Client: The target is a thiosulfate sulfurtransferase from Actinomycetota: MTDVSTAELAGRVGEEGLVLLDVRREDEFSGATVAPCDPRAGHIPGARHLDVALLLETPQSEAVRALVGAPAGAEVIAYCHSGSRSALAVRVLATAGYDARNYTGSWHEWSRDPALPAEPAPPE

The starting design is a 67-residue minibinder: SRARRAVRLAEEALPYMTEELFRLQFNALAEQFEDDPAALRYIGRERRRLLPIHRRYIAAGGPRPPR

Structure prediction before any mutation:
């Protein structure tokens, strides 16, 4: 398994059938909280939220597959803020039978490139 | 606390972890609580305490196979 680069992922935003998981907290995903070091809040367009803590609470393969909702063997890309939570998530997803890949650059790298799109939470 | 619960879950899983998984688990916890200095100090202390215990499991023929 090779990690996903920013260049690969940027070319795949909007790809039909792409399973892209943001494994951060919900408030990070929605943009309600932004890390002090990040220039932008939000998440990568098309990402689905699935907190890594939820994966760890029910790590059995059938439970993980129910949370992800994709068929076994599917490619699943995970990212977080800086790649550590998603590295763990990828191990859980791989054990559940997914072709799991880590976008190690994560939101930290993505948010710093102003050419890359973001989905912020709707204002109030 | 959420940090205490998370560390207890990691501790319960300790006999089943590879060295890589141990590092990944604690790196993920540190990122999860990166904005909470008290949680980070607790996690760091527990990592230091649990590392030699985990090494004993590995030295004794671990990790155990998962269920």
């Amino acid at each position: 398994m090779t990690d996903v680069s920013t260049a690969e992922l940027a070319g795949r935003v909007g790809e039909e059938g792409l399973v892209l998981l943001d494994v951060r907290r919900e408030d990070e995903f929605s943009g309600a909280t932004v890390a002090p070091c990040d220039p932008r809040a939000g998440h990568i367009p098309g990402a689905r939220h699935l907190d890594v803590a939820l994966l760890l609470e029910t790590p059995q393969s059938e439970a993980v597959r129910a949370l992800v909702g994709a068929p076994a063997g599917a490619e699943v890309i995970a990212y977080c803020h800086s790649g550590s939570r998603s590295a763990l998530a990828v191990r859980v997803l791989a054990t559940a039978g997914y072709d799991a890949r880590n976008y190690t650059g994560s939101w930290h790298e993505w948010s710093r490139d102003p050419a890359l799109p973001a989905e912020p939470a709707p204002p109030e | 606390s959420r940090a205490r619960r998370a560390v207890r879950l990691a501790e319960e899983a300790l006999p089943y972890m590879t060295e890589e998984l141990f590092r990944l688990q604690f790196n993920a916890l540190a990122e999860q609580f990166e904005d909470d200095p008290a949680a980070l100090r607790y996690i760091g202390r527990e990592r230091r305490r649990l590392l030699p215990i985990h090494r004993r499991y590995i030295a004794a023929g671990g990790p155990r196979p998962p269920r």

What does the site look like?

Consultant: The binder's second helix lies against target R85, L88 and R91, and reaches a loop at target C80 to G83. Its first helix sits by target E57. Every structure and outcome here comes from computed predictions rather than measurements. Each trial is compared with the parent sequence, meaning the best design so far.

Client: My claim is that the binder substitution E20Y improves predicted binding. Agree or disagree?

Consultant: Disagree; it is predicted to bind far worse. Binder E20, in helix 2, forms a salt bridge with target R91. Tyrosine lacks the negative charge, which may explain the loss, though the variant has no reliable pose to inspect.

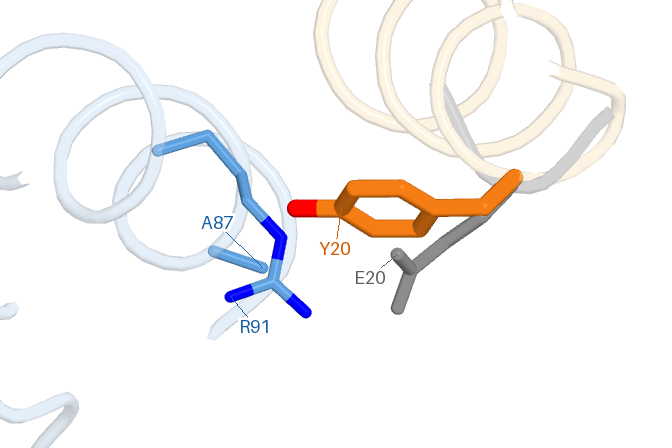
E20Y laid onto the parent's pose, with the old side chain gray, the new one orange, and target A87 and R91 blue. Only one of the repeated predictions is pictured each time, with dashes for its possible hydrogen bonds; the description keeps to bonds found in a majority of the models.

Client: With L24I, does the binder become less sticky in the model?

Consultant: Yes, much less sticky, as modelled. Binder L24, in helix 2, rests against target R91, and with isoleucine the binder cannot be placed confidently. Branching nearer the backbone may suit the helix or that contact less well.

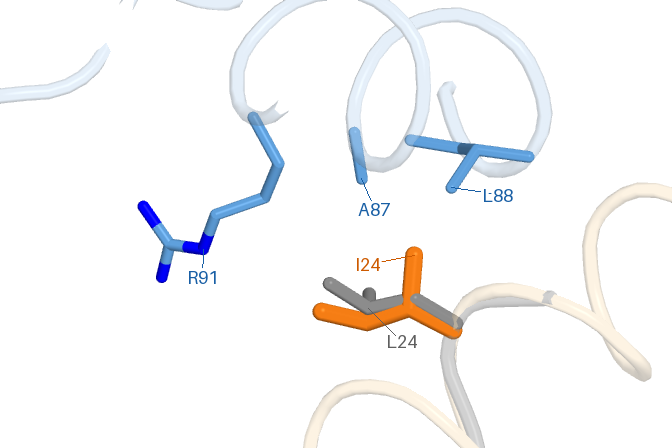
L24I overlaid on the parent's pose, near target A87, L88 and R91.

Client: Might A28Y with E31L be expected to bind more poorly?

Consultant: Yes, far poorer binding is expected. In helix 2, binder A28 nestles against target R85 and L88. Binder E31 pairs with target R85 and hydrogen-bonds to S82 and the nearby backbone. The variant has no dependable pose, and either added bulk or lost polar bonds could be responsible.

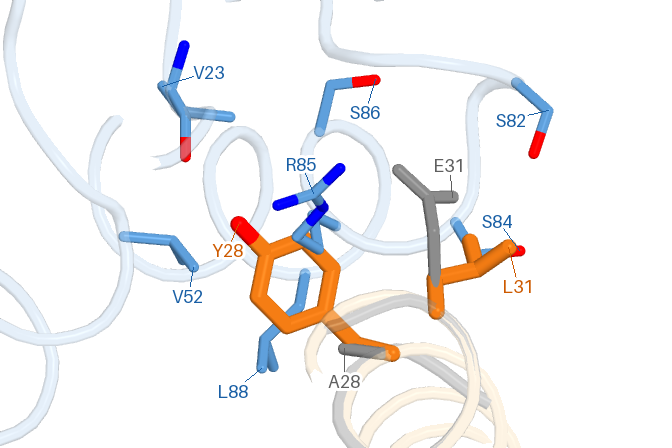
A28Y and E31L on the parent's pose, near target S82, S84, R85 and L88.

Client: Suppose I claim that A28L alone is a better predicted binder than the parent sequence.

Consultant: I disagree; predicted binding is far worse. Alanine's fit against target R85 and L88 gives way to an uncertain placement. I infer that there is room for a methyl group and little more.

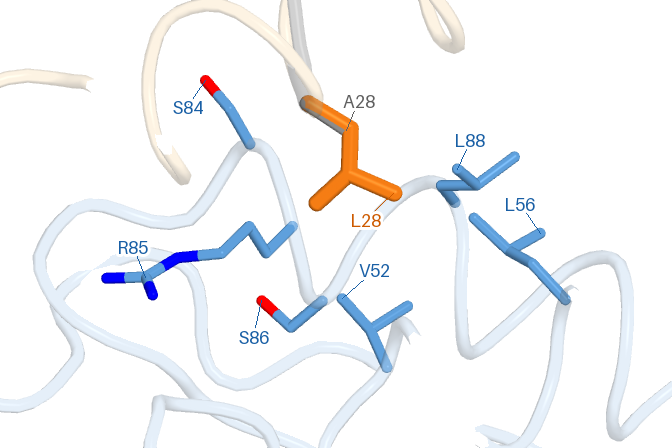
A28L on the parent's pose, among target V52, L56, R85 and L88.

Client: Does L24F with E31H lower the predicted stickiness?

Consultant: Yes, the predicted drop is large. The pair replaces both the leucine on target R91 and the carboxylate at the target loop, and no convincing arrangement emerges. Their separate effects cannot be told apart.

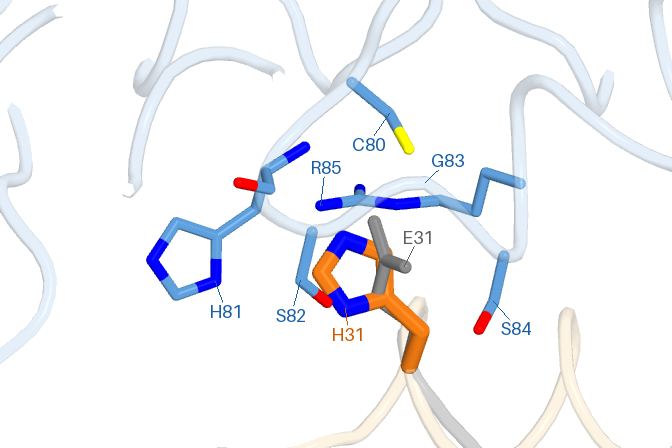
E31H on the parent's pose, beside target C80 through R85.

Client: Might R2L with R5K be expected to weaken binding?

Consultant: No; the prediction is better binding, and this becomes the parent sequence. Both sit in helix 1. Binder position 2 has no steady target contact before or after, while K5 loses the salt bridge R5 makes with target E57. The contacts don't explain the gain, and neither substitution can take sole credit.

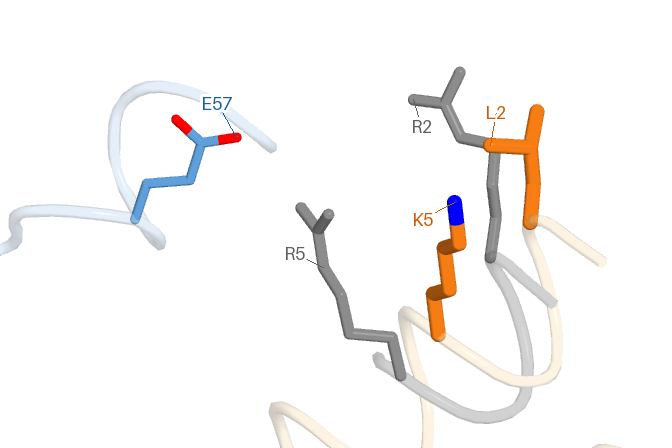
R2L and R5K, with target E57.

Client: Next claim: T18E with E20Q improves predicted binding. Do you agree?

Consultant: No, it is predicted to bind far worse. Binder T18, in a loop, has no lasting target contact, whereas E20 pairs with target R91. The variant's pose is uncertain. Losing that charge pair is a plausible cause, but T18E may contribute.

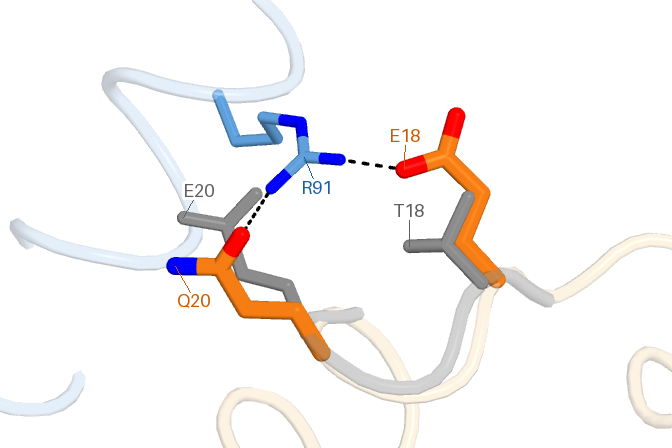
T18E and E20Q, with target R91.

Client: Is the modelled binder less sticky with Q32Y?

Consultant: Yes, far less in the model. Binder Q32, late in helix 2, makes a backbone hydrogen bond with target R25. Tyrosine leaves no trustworthy pose, perhaps because its ring is too bulky here.

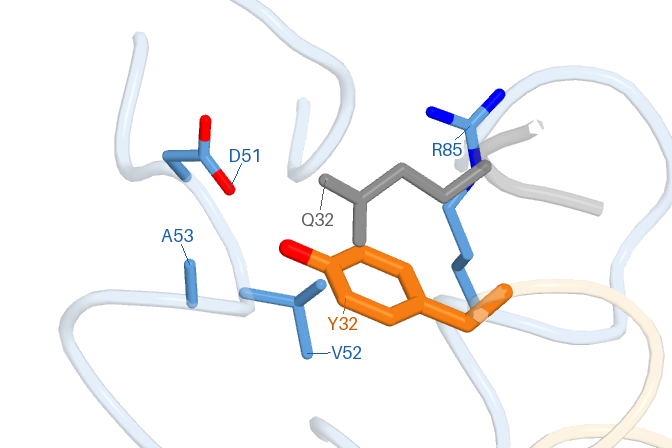
Q32Y near target D51, V52, A53 and R85.

Client: Should we expect poorer binding from E20R?

Consultant: Yes, much poorer binding is expected. The acidic partner of target R91 becomes another positive charge. Repulsion is a reasonable inference, although no reliable pose shows it.

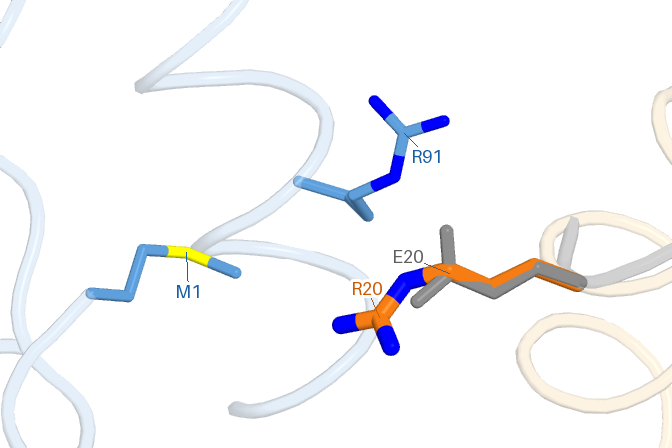
E20R on the parent's pose, with target M1 and R91.

Client: I claim Q25Y is predicted to bind better than the parent sequence. Agree or disagree?

Consultant: Agree, predicted binding improves, and Q25Y is carried forward. Binder Q25, in helix 2, only grazes target L56 and L88, while tyrosine packs against L56. Its ring probably covers this nonpolar patch better. Binder Q32 also gains packing with target R25 and a hydrogen bond to R85, though binder L24 loses contact with target A87.

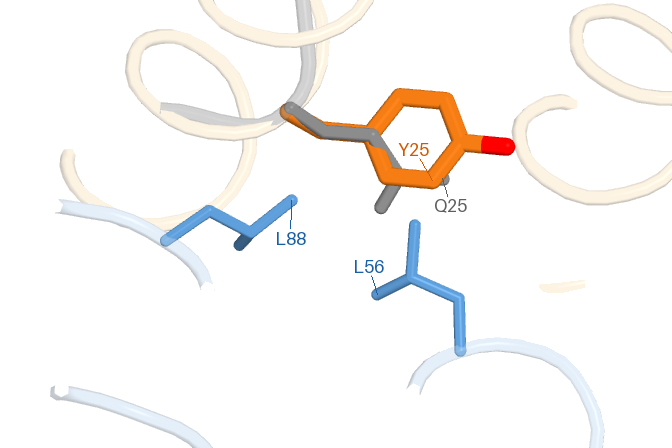
Q25Y beside target L56 and L88.

Client: Does Q32R make the binder less sticky in the predictions?

Consultant: Yes, predicted stickiness falls sharply. Binder Q32 now lies against target R25 and R85 and hydrogen-bonds to D51 and R85. Arginine gives no dependable placement. It could in principle pair with target D51, but its length and the neighbouring arginines may outweigh that.

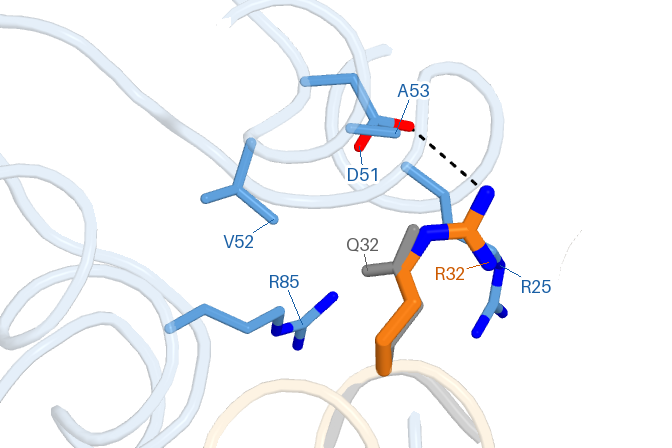
Q32R near target R25, D51 and R85.

Client: Might E20F be expected to bind more poorly?

Consultant: Yes, far poorer binding is expected. Phenylalanine leans on target R91 but cannot form the salt bridge. Binder L24 regains target A87, and binder E31 shifts its contacts around the target loop. Packing alone seems a poor replacement for the charge pair.

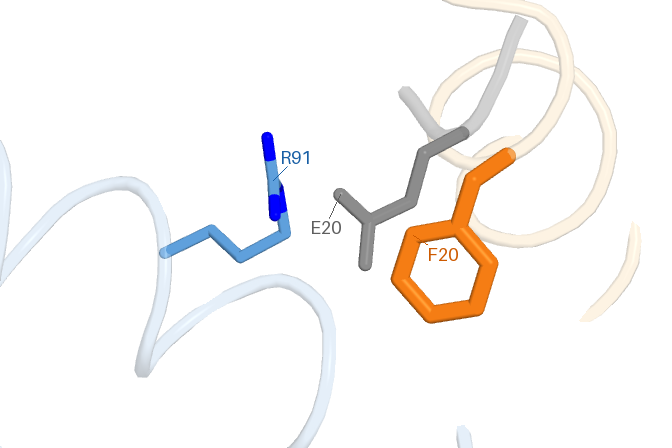
E20F beside target R91.

Client: Take the claim that E31Q improves predicted binding. Do you agree?

Consultant: I disagree; it is predicted to bind far worse. Binder E31 hydrogen-bonds to target S82 and the backbone of H81, G83 and S84, and forms a salt bridge with R85. Glutamine is nearly the same size yet yields no convincing pose, which suggests the charge itself matters.

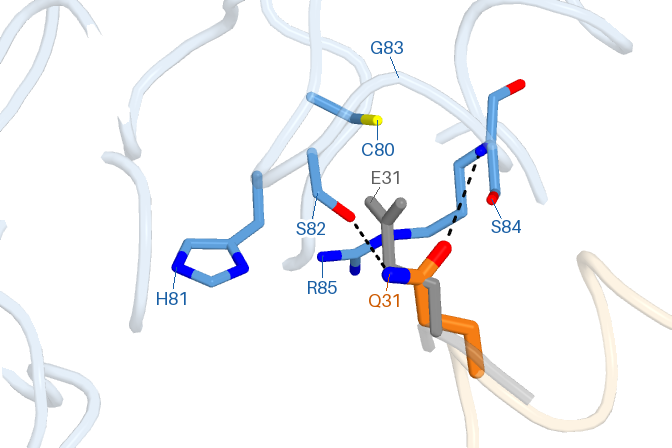
E31Q beside target C80 through R85.

Client: On the current parent sequence, does A28L reduce modelled stickiness?

Consultant: Yes, the modelled loss is again large. Alanine still sits against target R85 and L88, and leucine again leaves the placement uncertain. The intervening substitutions apparently create no extra room.

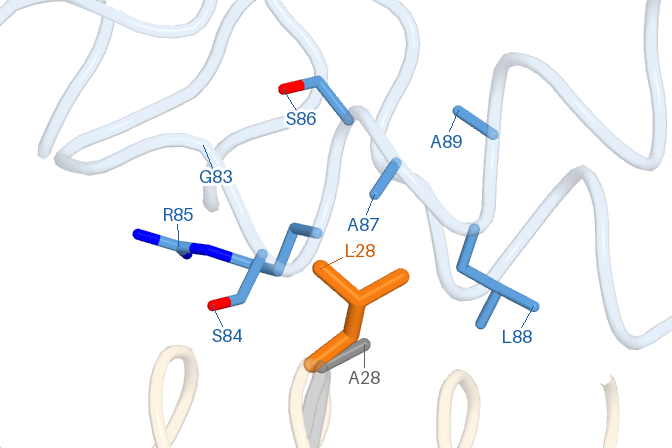
A28L beside target G83 through A89.

Client: Would you expect A6L to bind more poorly?

Consultant: No; it is expected to bind better, and it joins the parent sequence. Binder A6, in helix 1, has no steady contact, but leucine reaches target L56, probably extending the nonpolar interface. Binder K5 gains packing with target E57, and binder Y25 with target L88. Binder E31 gives up its contacts with target C80 and G83.

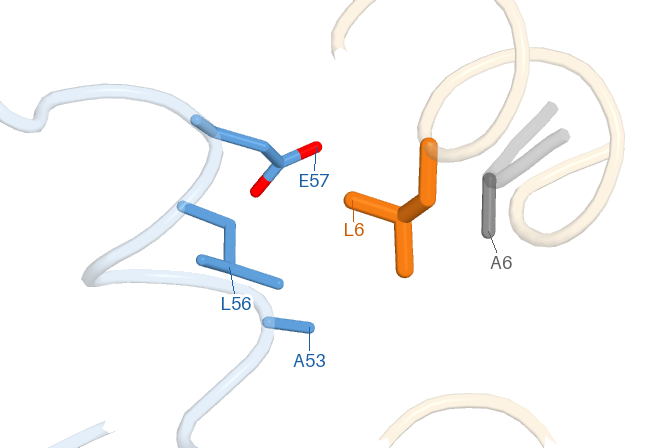
A6L near target A53, L56 and E57.

Client: My claim is that L21V with E31Y improves predicted binding. Agree or disagree?

Consultant: Disagree; predicted binding is worse. Binder L21, in helix 2, brushes target L88 and R91, and valine brushes only R91. Binder Y31 still packs against target S84 and R85 but loses glutamate's hydrogen bonds and salt bridge. That loss is a likely contributor, although neither substitution is tested alone.

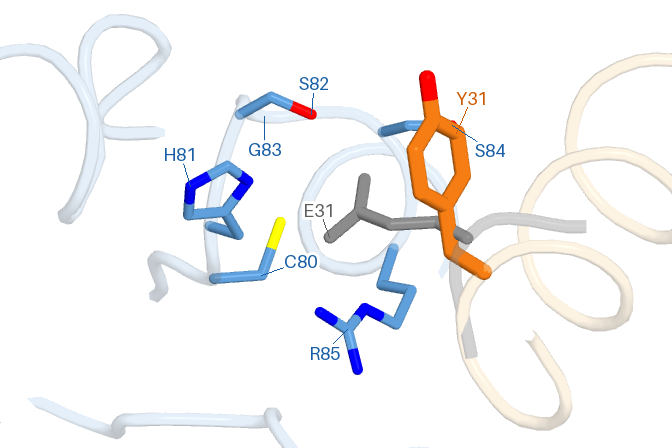
E31Y beside target C80 through R85.

Client: Which design is best overall?

Consultant: The one carrying R2L, R5K, A6L and Q25Y, which has a confident modelled interface and is predicted to bind far better than the start: SLARKLVRLAEEALPYMTEELFRLYFNALAEQFEDDPAALRYIGRERRRLLPIHRRYIAAGGPRPPR

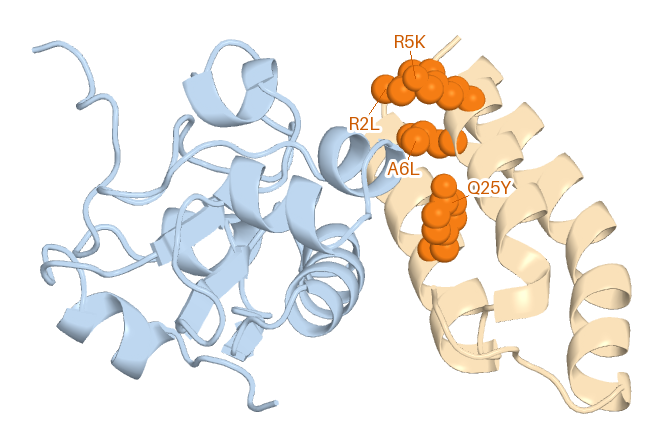
The final complex, with the target pale blue, the binder pale orange, and side chains that differ from the start as orange spheres.

Client: What does this target want from a binder?

Consultant: The predictions favor two acidic anchors on helix 2: binder E20 against target R91, and binder E31 against target R85 and the adjoining loop. Between them, they favor leucine at binder position 24 and a small alanine at 28. Glutamine at 32 suits the polar cluster of target R25, D51 and R85.

They also favor larger side chains with nonpolar surface where contact is sparse, with binder L6 and Y25 covering target L56, and Y25 reaching target L88. In the final model, binder L2 touches target A53 and binder K5 forms a salt bridge with target E57, though their individual value is unknown.

The changes to avoid, going by the predictions, are removing either anchor's negative charge, putting isoleucine at binder position 24, and adding bulk at 28 or 32.